A binder for this site on sigma-70 region 4 faces a helical surface of mixed charge. Acidic side chains cluster in one part, lysines and an arginine line another, and a histidine and a few nonpolar groups lie among them. Polar groups give up water when they are covered, so the chemical problem is to offer them suitable partners in return.

Target sequence: MTAKEYLKQLKTLDCLIKAKLLEKECIRALSTKVTAGNKERVQGGSSGGIESAVIKMMELEEQINSDIDRLVNLKAEARLLIDELVDDKHKVVLSMYYVSDMTFEMISDETHYSVGAVHKFYRSALKEFEELYNSEKE

Starting minibinder, 85 residues: DREERVAQFREIAKGAIARLKATPAGARRLAAMSDKDFQSFLYSIQDEMLMEQGIDEVDDEEERMVAREVGKFLKDWREFRRRYQ

Structure prediction before any mutation:
């Protein structure tokens, strides 16, 4: 696994968690619609649609929790590696981008670096991180 | 060389802006950007171009040349954004 692929895992997993949260909300909305329909038709009867939706939401919640635990562990690991970098600007930019999930605009605002400088430091930070990561992956 | 890479950046950025303007959704996206969003959009083009060429860093003069190009695009884009409404 390359250094770039390693860091990208954080972004990919975060996106996956967000996607699962949206799917859970869609299932909840469908379950509410089924519950409303069921309420109009029959008192006391439970439908397979409601039970199926509840089971799917529980399965997604388990997956979401597992993915969150993975993301927390990956961020903790990446933070330790980022803290080993020598250049402080590289530490700041990589930590804000990959650990704190900030955009380059937000990083520019927080650090008072120009947007161009943030991108420049990002490229040089990836180079330093790659050298560190490769030296430690044995 | 440096001048070729900056010229390449300029042409790719020009094409990317034109492509966004070509659809209502793209034009809306472009007009909704802040100044810093638009700058980051352009610098991301430089990042991708350098990465594709296997270049990790460029010298300060090239960075200044790219910054000047970004400034020119920013000026034109501010006028586009102003008129978009």
């Amino acid at each position: 696994m390359t250094a770039k692929e390693y860091l990208k895992q954080l972004k990919t997993l975060d996106c996956l968690i967000k996607a699962k949260l949206l799917e859970k909300e869609c299932i909840r909305a469908l379950s509410t619609k089924v519950t409303a329909g069921n309420k109009e038709r029959v008192q006391g009867g439970s439908s397979g649609g409601i039970e199926s939706a509840v089971i799917k939401m529980m399965e997604l919640e388990e997956q979401i929790n597992s993915d969150i635990d993975r993301l927390v562990n990956l961020k903790a690991e990446a933070r330790l590696l980022i803290d080993e970098l020598v250049d402080d600007k590289h530490k700041v930019v990589l930590s804000m981008y990959y650990v704190s999930d900030m955009t380059f605009e937000m990083i520019s605002d927080e650090t008072h670096y120009s947007v161009g400088a943030v991108h420049k430091f990002y490229r040089s930070a990836l180079k330093e991180f790659e050298e560190l990561y490769n030296s430690e992956k044995e | 060389d440096r001048e070729e890479r900056v010229a390449q950046f300029r042409e790719i950025a020009k094409g990317a802006i034109a492509r966004l303007k070509a659809t209502p959704a793209g034009a809306r996206r472009l007009a909704a950007m802040s100044d810093k969003d638009f700058q980051s959009f352009l610098y991301s083009i430089q990042d991708e171009m350098l990465m594709e060429q296997g270049i990790d860093e460029v010298d300060d003069e090239e960075e200044r040349m790219v910054a000047r190009e970004v400034g020119k695009f920013l000026k034109d884009w501010r006028e586009f954004r102003r008129r978009y409404q």

Every structure and every effect on binding here is computed by a predictive model, and none is measured. Each mutant is compared with the reference, the best design up to that point. K4 and all residues numbered above 100 belong to the target, and the other residues named belong to the binder.

The first mutant, D to E at position 47, is predicted to be a far worse binder than the starting design. From helix 3, D47 hydrogen bonds to the target's H119 and forms a salt bridge with R123, lying against both. Glutamate keeps the charge, yet the model can no longer place the binder reliably, which suggests that one extra methylene spoils the fit.

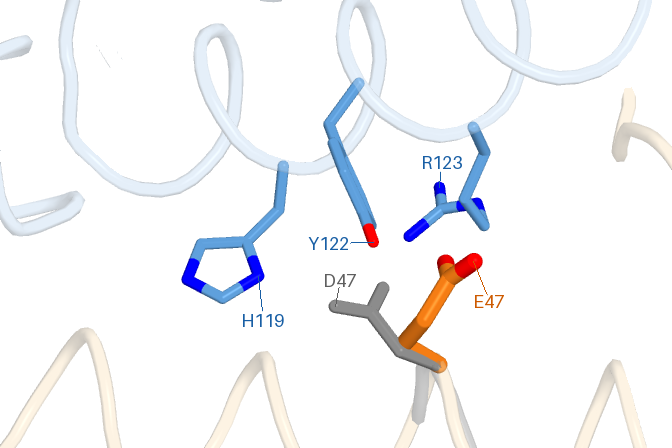
D to E at position 47, overlaid on the reference pose near H119, Y122 and R123, with the old side chain gray, the new one orange and target residues blue. Each close-up shows one of several predicted models, with close polar atoms joined by dashes; the text counts only contacts that most of the models share.

With D to A at position 37, S to N at position 44 and D to Q at position 56, predicted binding improves. A37 removes a negative charge from beside the target's E105, while N44 only grazes F104 and H119. In the loop after helix 3, Q56 still rests on K127 and adds a hydrogen bond to E130. This comparison cannot divide the credit, and all three swaps enter the new reference.

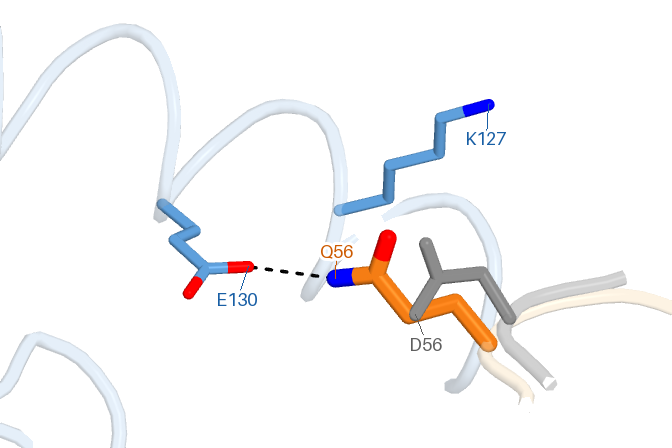
D to Q at position 56, with target residues K127 and E130.

If K to R at position 36, S to T at position 40 and D to N at position 47 go ahead together, the reference is expected to remain the better binder by far. K36 normally hydrogen bonds to S108 and pairs with D109, S40 and D47 hydrogen bond to H119, and D47 pairs with R123. Each swap looks conservative, but the combination has no trustworthy binding mode, and no single swap can be blamed.

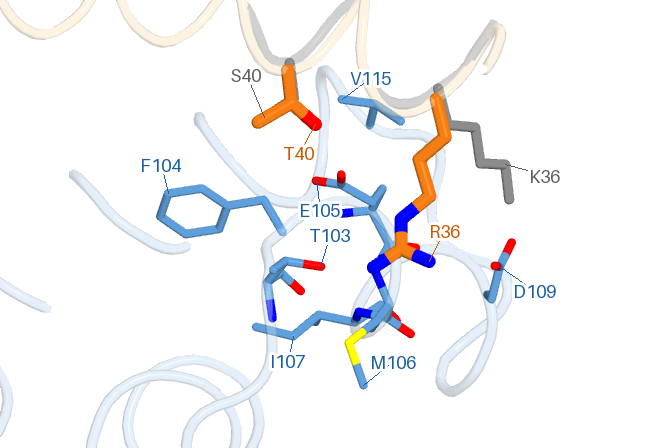
K to R at position 36 and S to T at position 40, overlaid on the reference pose near target residues including E105, D109 and V115.

When it comes to M to D at position 51, E to D at position 63 and Q to A at position 85, modelled binding gets worse. D51 gains salt bridges to the target's K4 and R123. The shorter D63 in helix 4 stays against K120 but loses its bridge to R123, and position 85 makes no lasting contact either way. Some new contacts appear elsewhere, but S40 and D47 both lose their hydrogen bonds to H119.

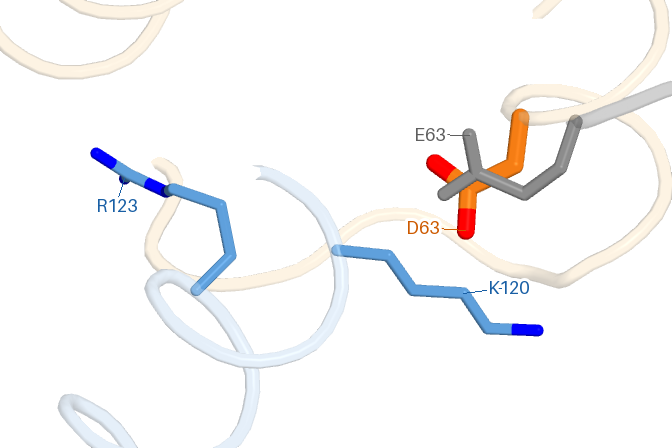
E to D at position 63, with target residues K120 and R123.

The mutant with K to D at position 36 is computed to be a far worse binder than the reference. The lysine reaches from helix 3 across V115 and S108 to the carboxylate of D109. Aspartate is short and would probably be repelled by that acidic patch, and the model finds no dependable placement for it.

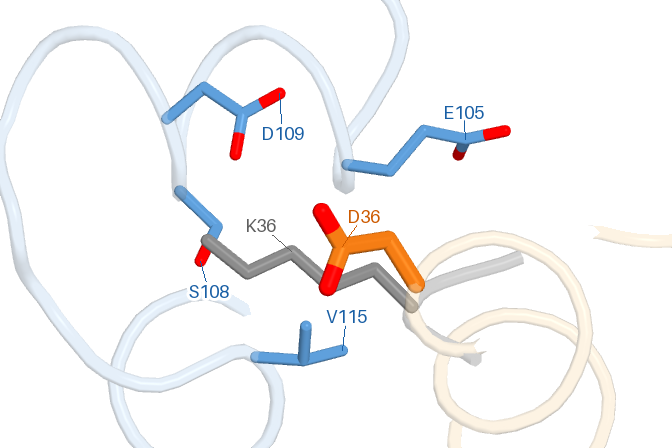
K to D at position 36, overlaid on the reference pose near target residues E105, S108, D109 and V115.

On swapping D to H at position 47, predicted binding suffers badly. A bulkier, mostly neutral ring cannot reproduce the salt bridge to R123 and may not suit the hydrogen bond to H119 either. The modelled complex is too uncertain to show what the histidine does instead.

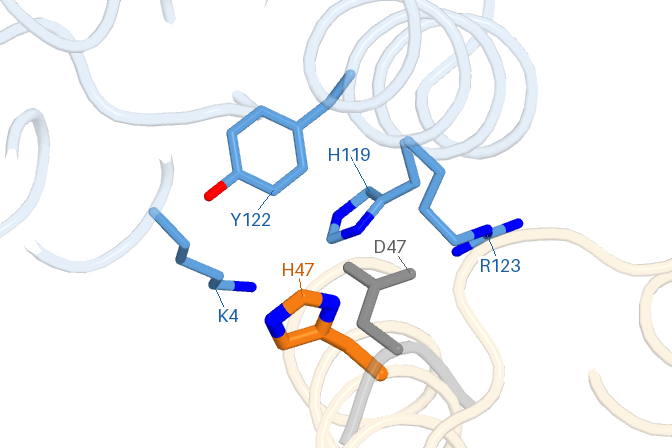
D to H at position 47, with target residues K4, H119, Y122 and R123.

If Y to F at position 43 is made, the reference is expected to be roughly matched. Both rings lie on the target's V115, G116 and H119, so this helix 3 contact seems to have little need of the hydroxyl. With no clear gain, the reference keeps tyrosine.

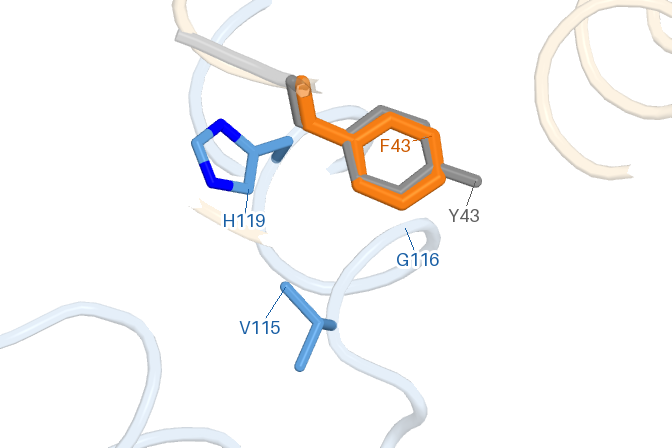
Y to F at position 43, with target residues V115, G116 and H119.

As for M to D at position 51 alone, computed binding gets much worse. The methionine in helix 3 only brushes the target's K4, whereas aspartate bridges to K4 and R123. Meanwhile E63 loses its own bridge to R123, and S40 and D47 lose their hydrogen bonds to H119. The added charge may reorganize the existing polar network at a cost greater than its new contacts repay.

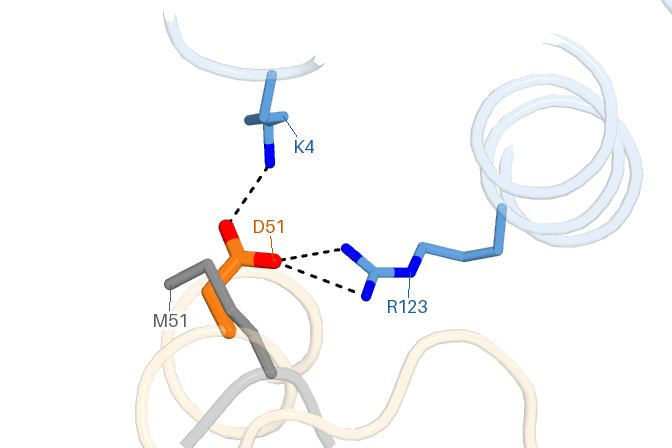
M to D at position 51, with target residues K4 and R123.

The mutant combining K to N at position 36, M to D at position 51 and D to E at position 60 is a far worse predicted binder than the reference. N36 trades the salt bridge with D109 for a hydrogen bond and loses S108. D51 again pairs with K4 and R123, and E60 preserves the bridge to K120. Because D51 is so damaging alone, the effect of the other two swaps remains open.

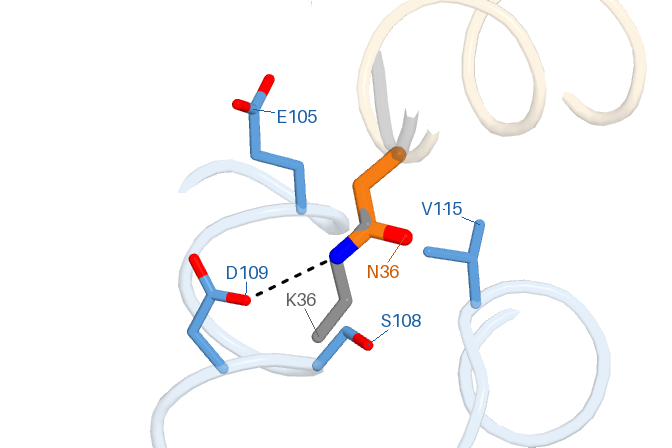
K to N at position 36, with target residues E105, S108, D109 and V115.

In the case of Q to E at position 56, modelled binding suffers. Glutamate gains a salt bridge to K127, but it sets a negative charge beside E130, where the amide makes a hydrogen bond. That repulsion and the lost bond probably outweigh the new pairing.

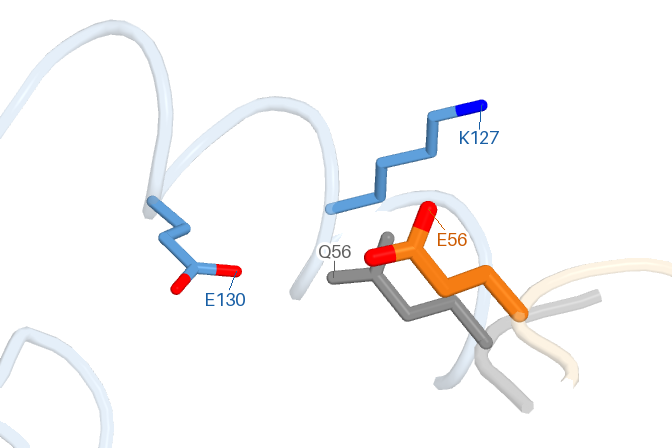
Q to E at position 56, with target residues K127 and E130.

If A to Y at position 37 goes ahead, the reference is predicted to stay the better binder. Alanine scarcely reaches the target's E105, while tyrosine presses against it. Covering a carboxylate without bonding to it may be costly, though the contacts give no firm explanation.

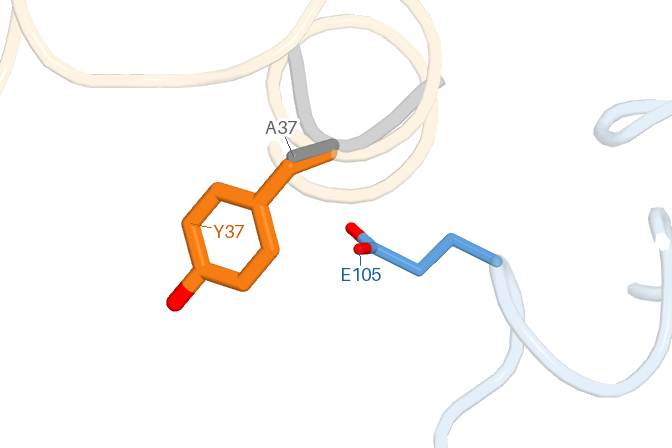
A to Y at position 37, with target residue E105.

When it comes to Q to E at position 46, predicted binding gets much worse. This helix 3 glutamine makes only glancing contact with R123, and an acid might seem a natural partner for the arginine. Yet the mutant has no reliable docked position. Crowding of negative charge beside the binder's D47 is a possible cause, but the contacts do not establish it.

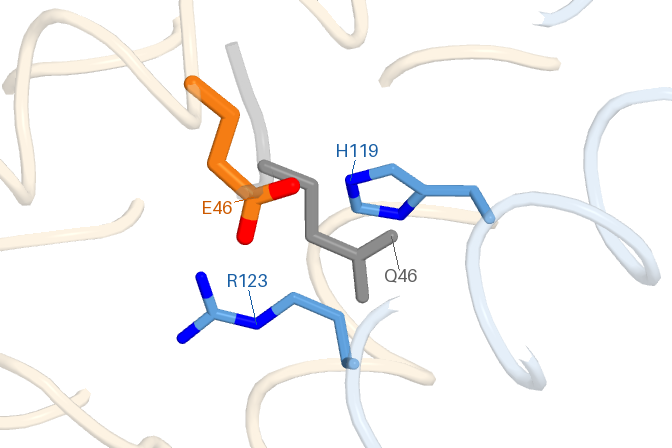
Q to E at position 46, overlaid on the reference pose near target residues H119 and R123.

The mutant with N to S at position 44 is computed to be a better binder than the reference, and replaces it. Asparagine skims F104 and H119 and serine skims only H119, so the contacts explain little. Since this restores the starting residue, the earlier gain from three swaps probably comes from position 37, position 56 or both.

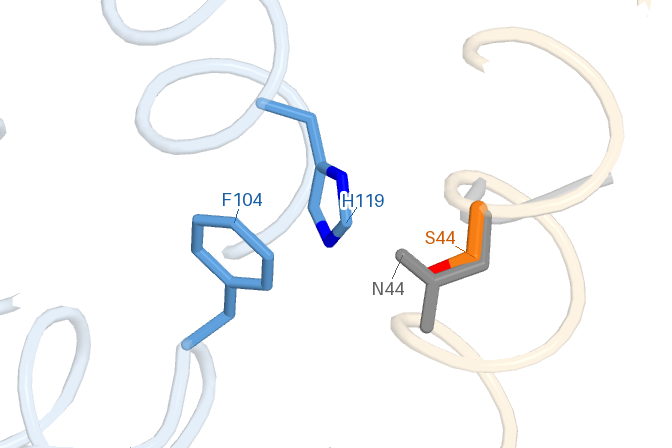
N to S at position 44, with target residues F104 and H119.

With Q to Y at position 56, predicted binding improves. Tyrosine retains the hydrogen bond to E130, spreads over R123 and L126 as well as K127, and adds a backbone hydrogen bond to R123. Around it, Q46 bonds to R123, E57 bonds to S124, and M51 moves from the target's K4 to L126. A broad ring with a polar tip appears to suit this mix of aliphatic surface and carboxylate, and Y56 joins the reference.

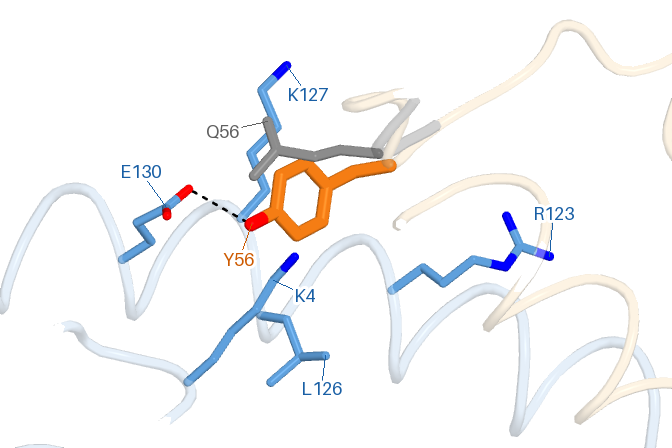
Q to Y at position 56, with target residues K4, R123, L126, K127 and E130.

If S to H at position 34 is made, the mutant is expected to bind about as well as the reference. This loop serine hydrogen bonds to E105, while histidine finds no stable partner. The bond therefore seems to contribute little, and the reference keeps S34.

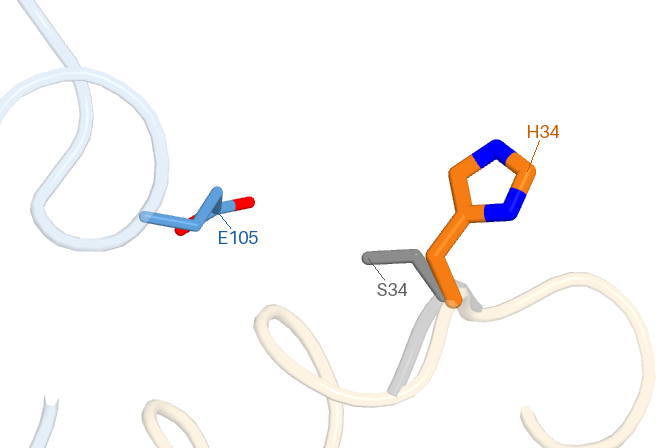
S to H at position 34, with target residue E105.

As for S to G at position 44, modelled binding stays about where it was. Both residues only just reach H119, which suggests that the serine hydroxyl does little at the interface. Serine is retained.

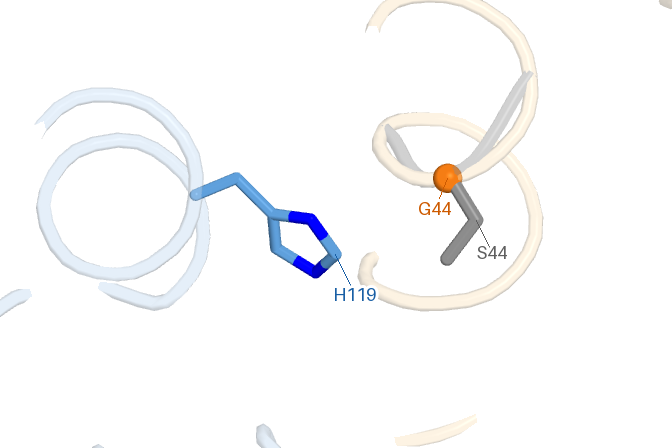
S to G at position 44, with target residue H119.

The mutant with Y to E at position 56 is predicted to be a far worse binder than the reference. Glutamate still lies on K127 but gives up R123 and L126, and again brings like charge close to E130. The supporting contacts of Q46, M51 and E57 that accompany tyrosine disappear too, which may add to the loss.

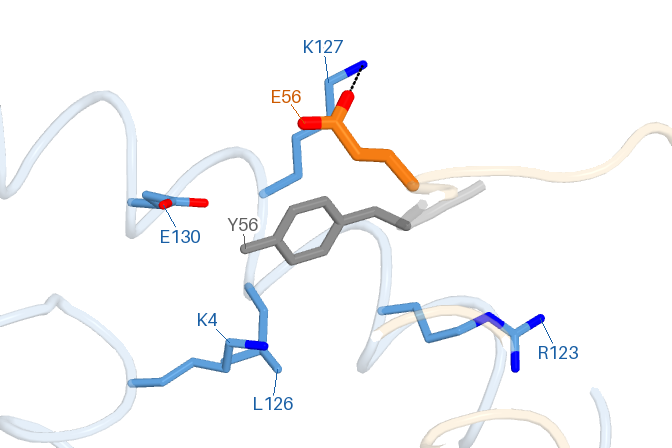
Y to E at position 56, with target residues K4, R123, L126, K127 and E130.

The best design of the series differs from the start by D to A at position 37 and D to Y at position 56. It is predicted to bind far better than the start, and its interface is modelled with confidence.

Its sequence: DREERVAQFREIAKGAIARLKATPAGARRLAAMSDKAFQSFLYSIQDEMLMEQGIYEVDDEEERMVAREVGKFLKDWREFRRRYQ

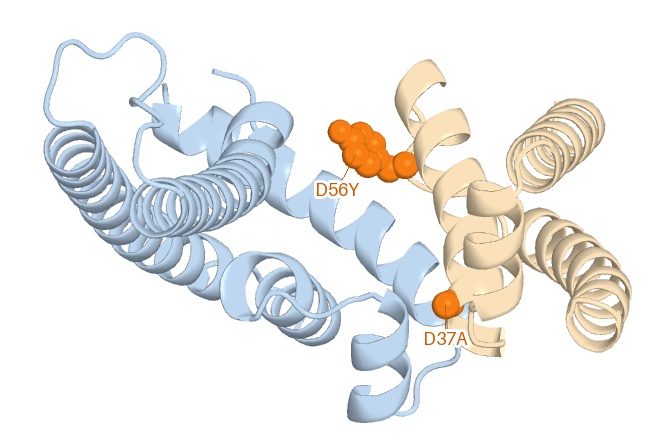
The whole final complex, with the target pale blue, the binder pale orange and the side chains that differ from the start as orange spheres.

The predictions favor a binder whose helix 3 carries lysine at 36 for the target's S108 and D109, an aromatic ring (Y or F) at 43 over V115, G116 and H119, and aspartate at 47 for H119 and R123. In the following loop they favor tyrosine at 56, which covers R123, L126 and K127 while bonding to E130. The best design also keeps S40 on H119 and E63 on K120 and R123, though neither is tested alone. Small neutral residues suit positions 37 and 44, and the hydrogen bond from position 34 looks dispensable.

The predictions argue against glutamate or histidine at 47, tyrosine at 37, asparagine at 44, and the acids tried at 36, 46, 51 and 56. Although the target offers several basic side chains, mutants that gain salt bridges to them from positions 51 and 56 still lose predicted binding, so any new charge has to be judged together with its neighbors and the bonds it displaces.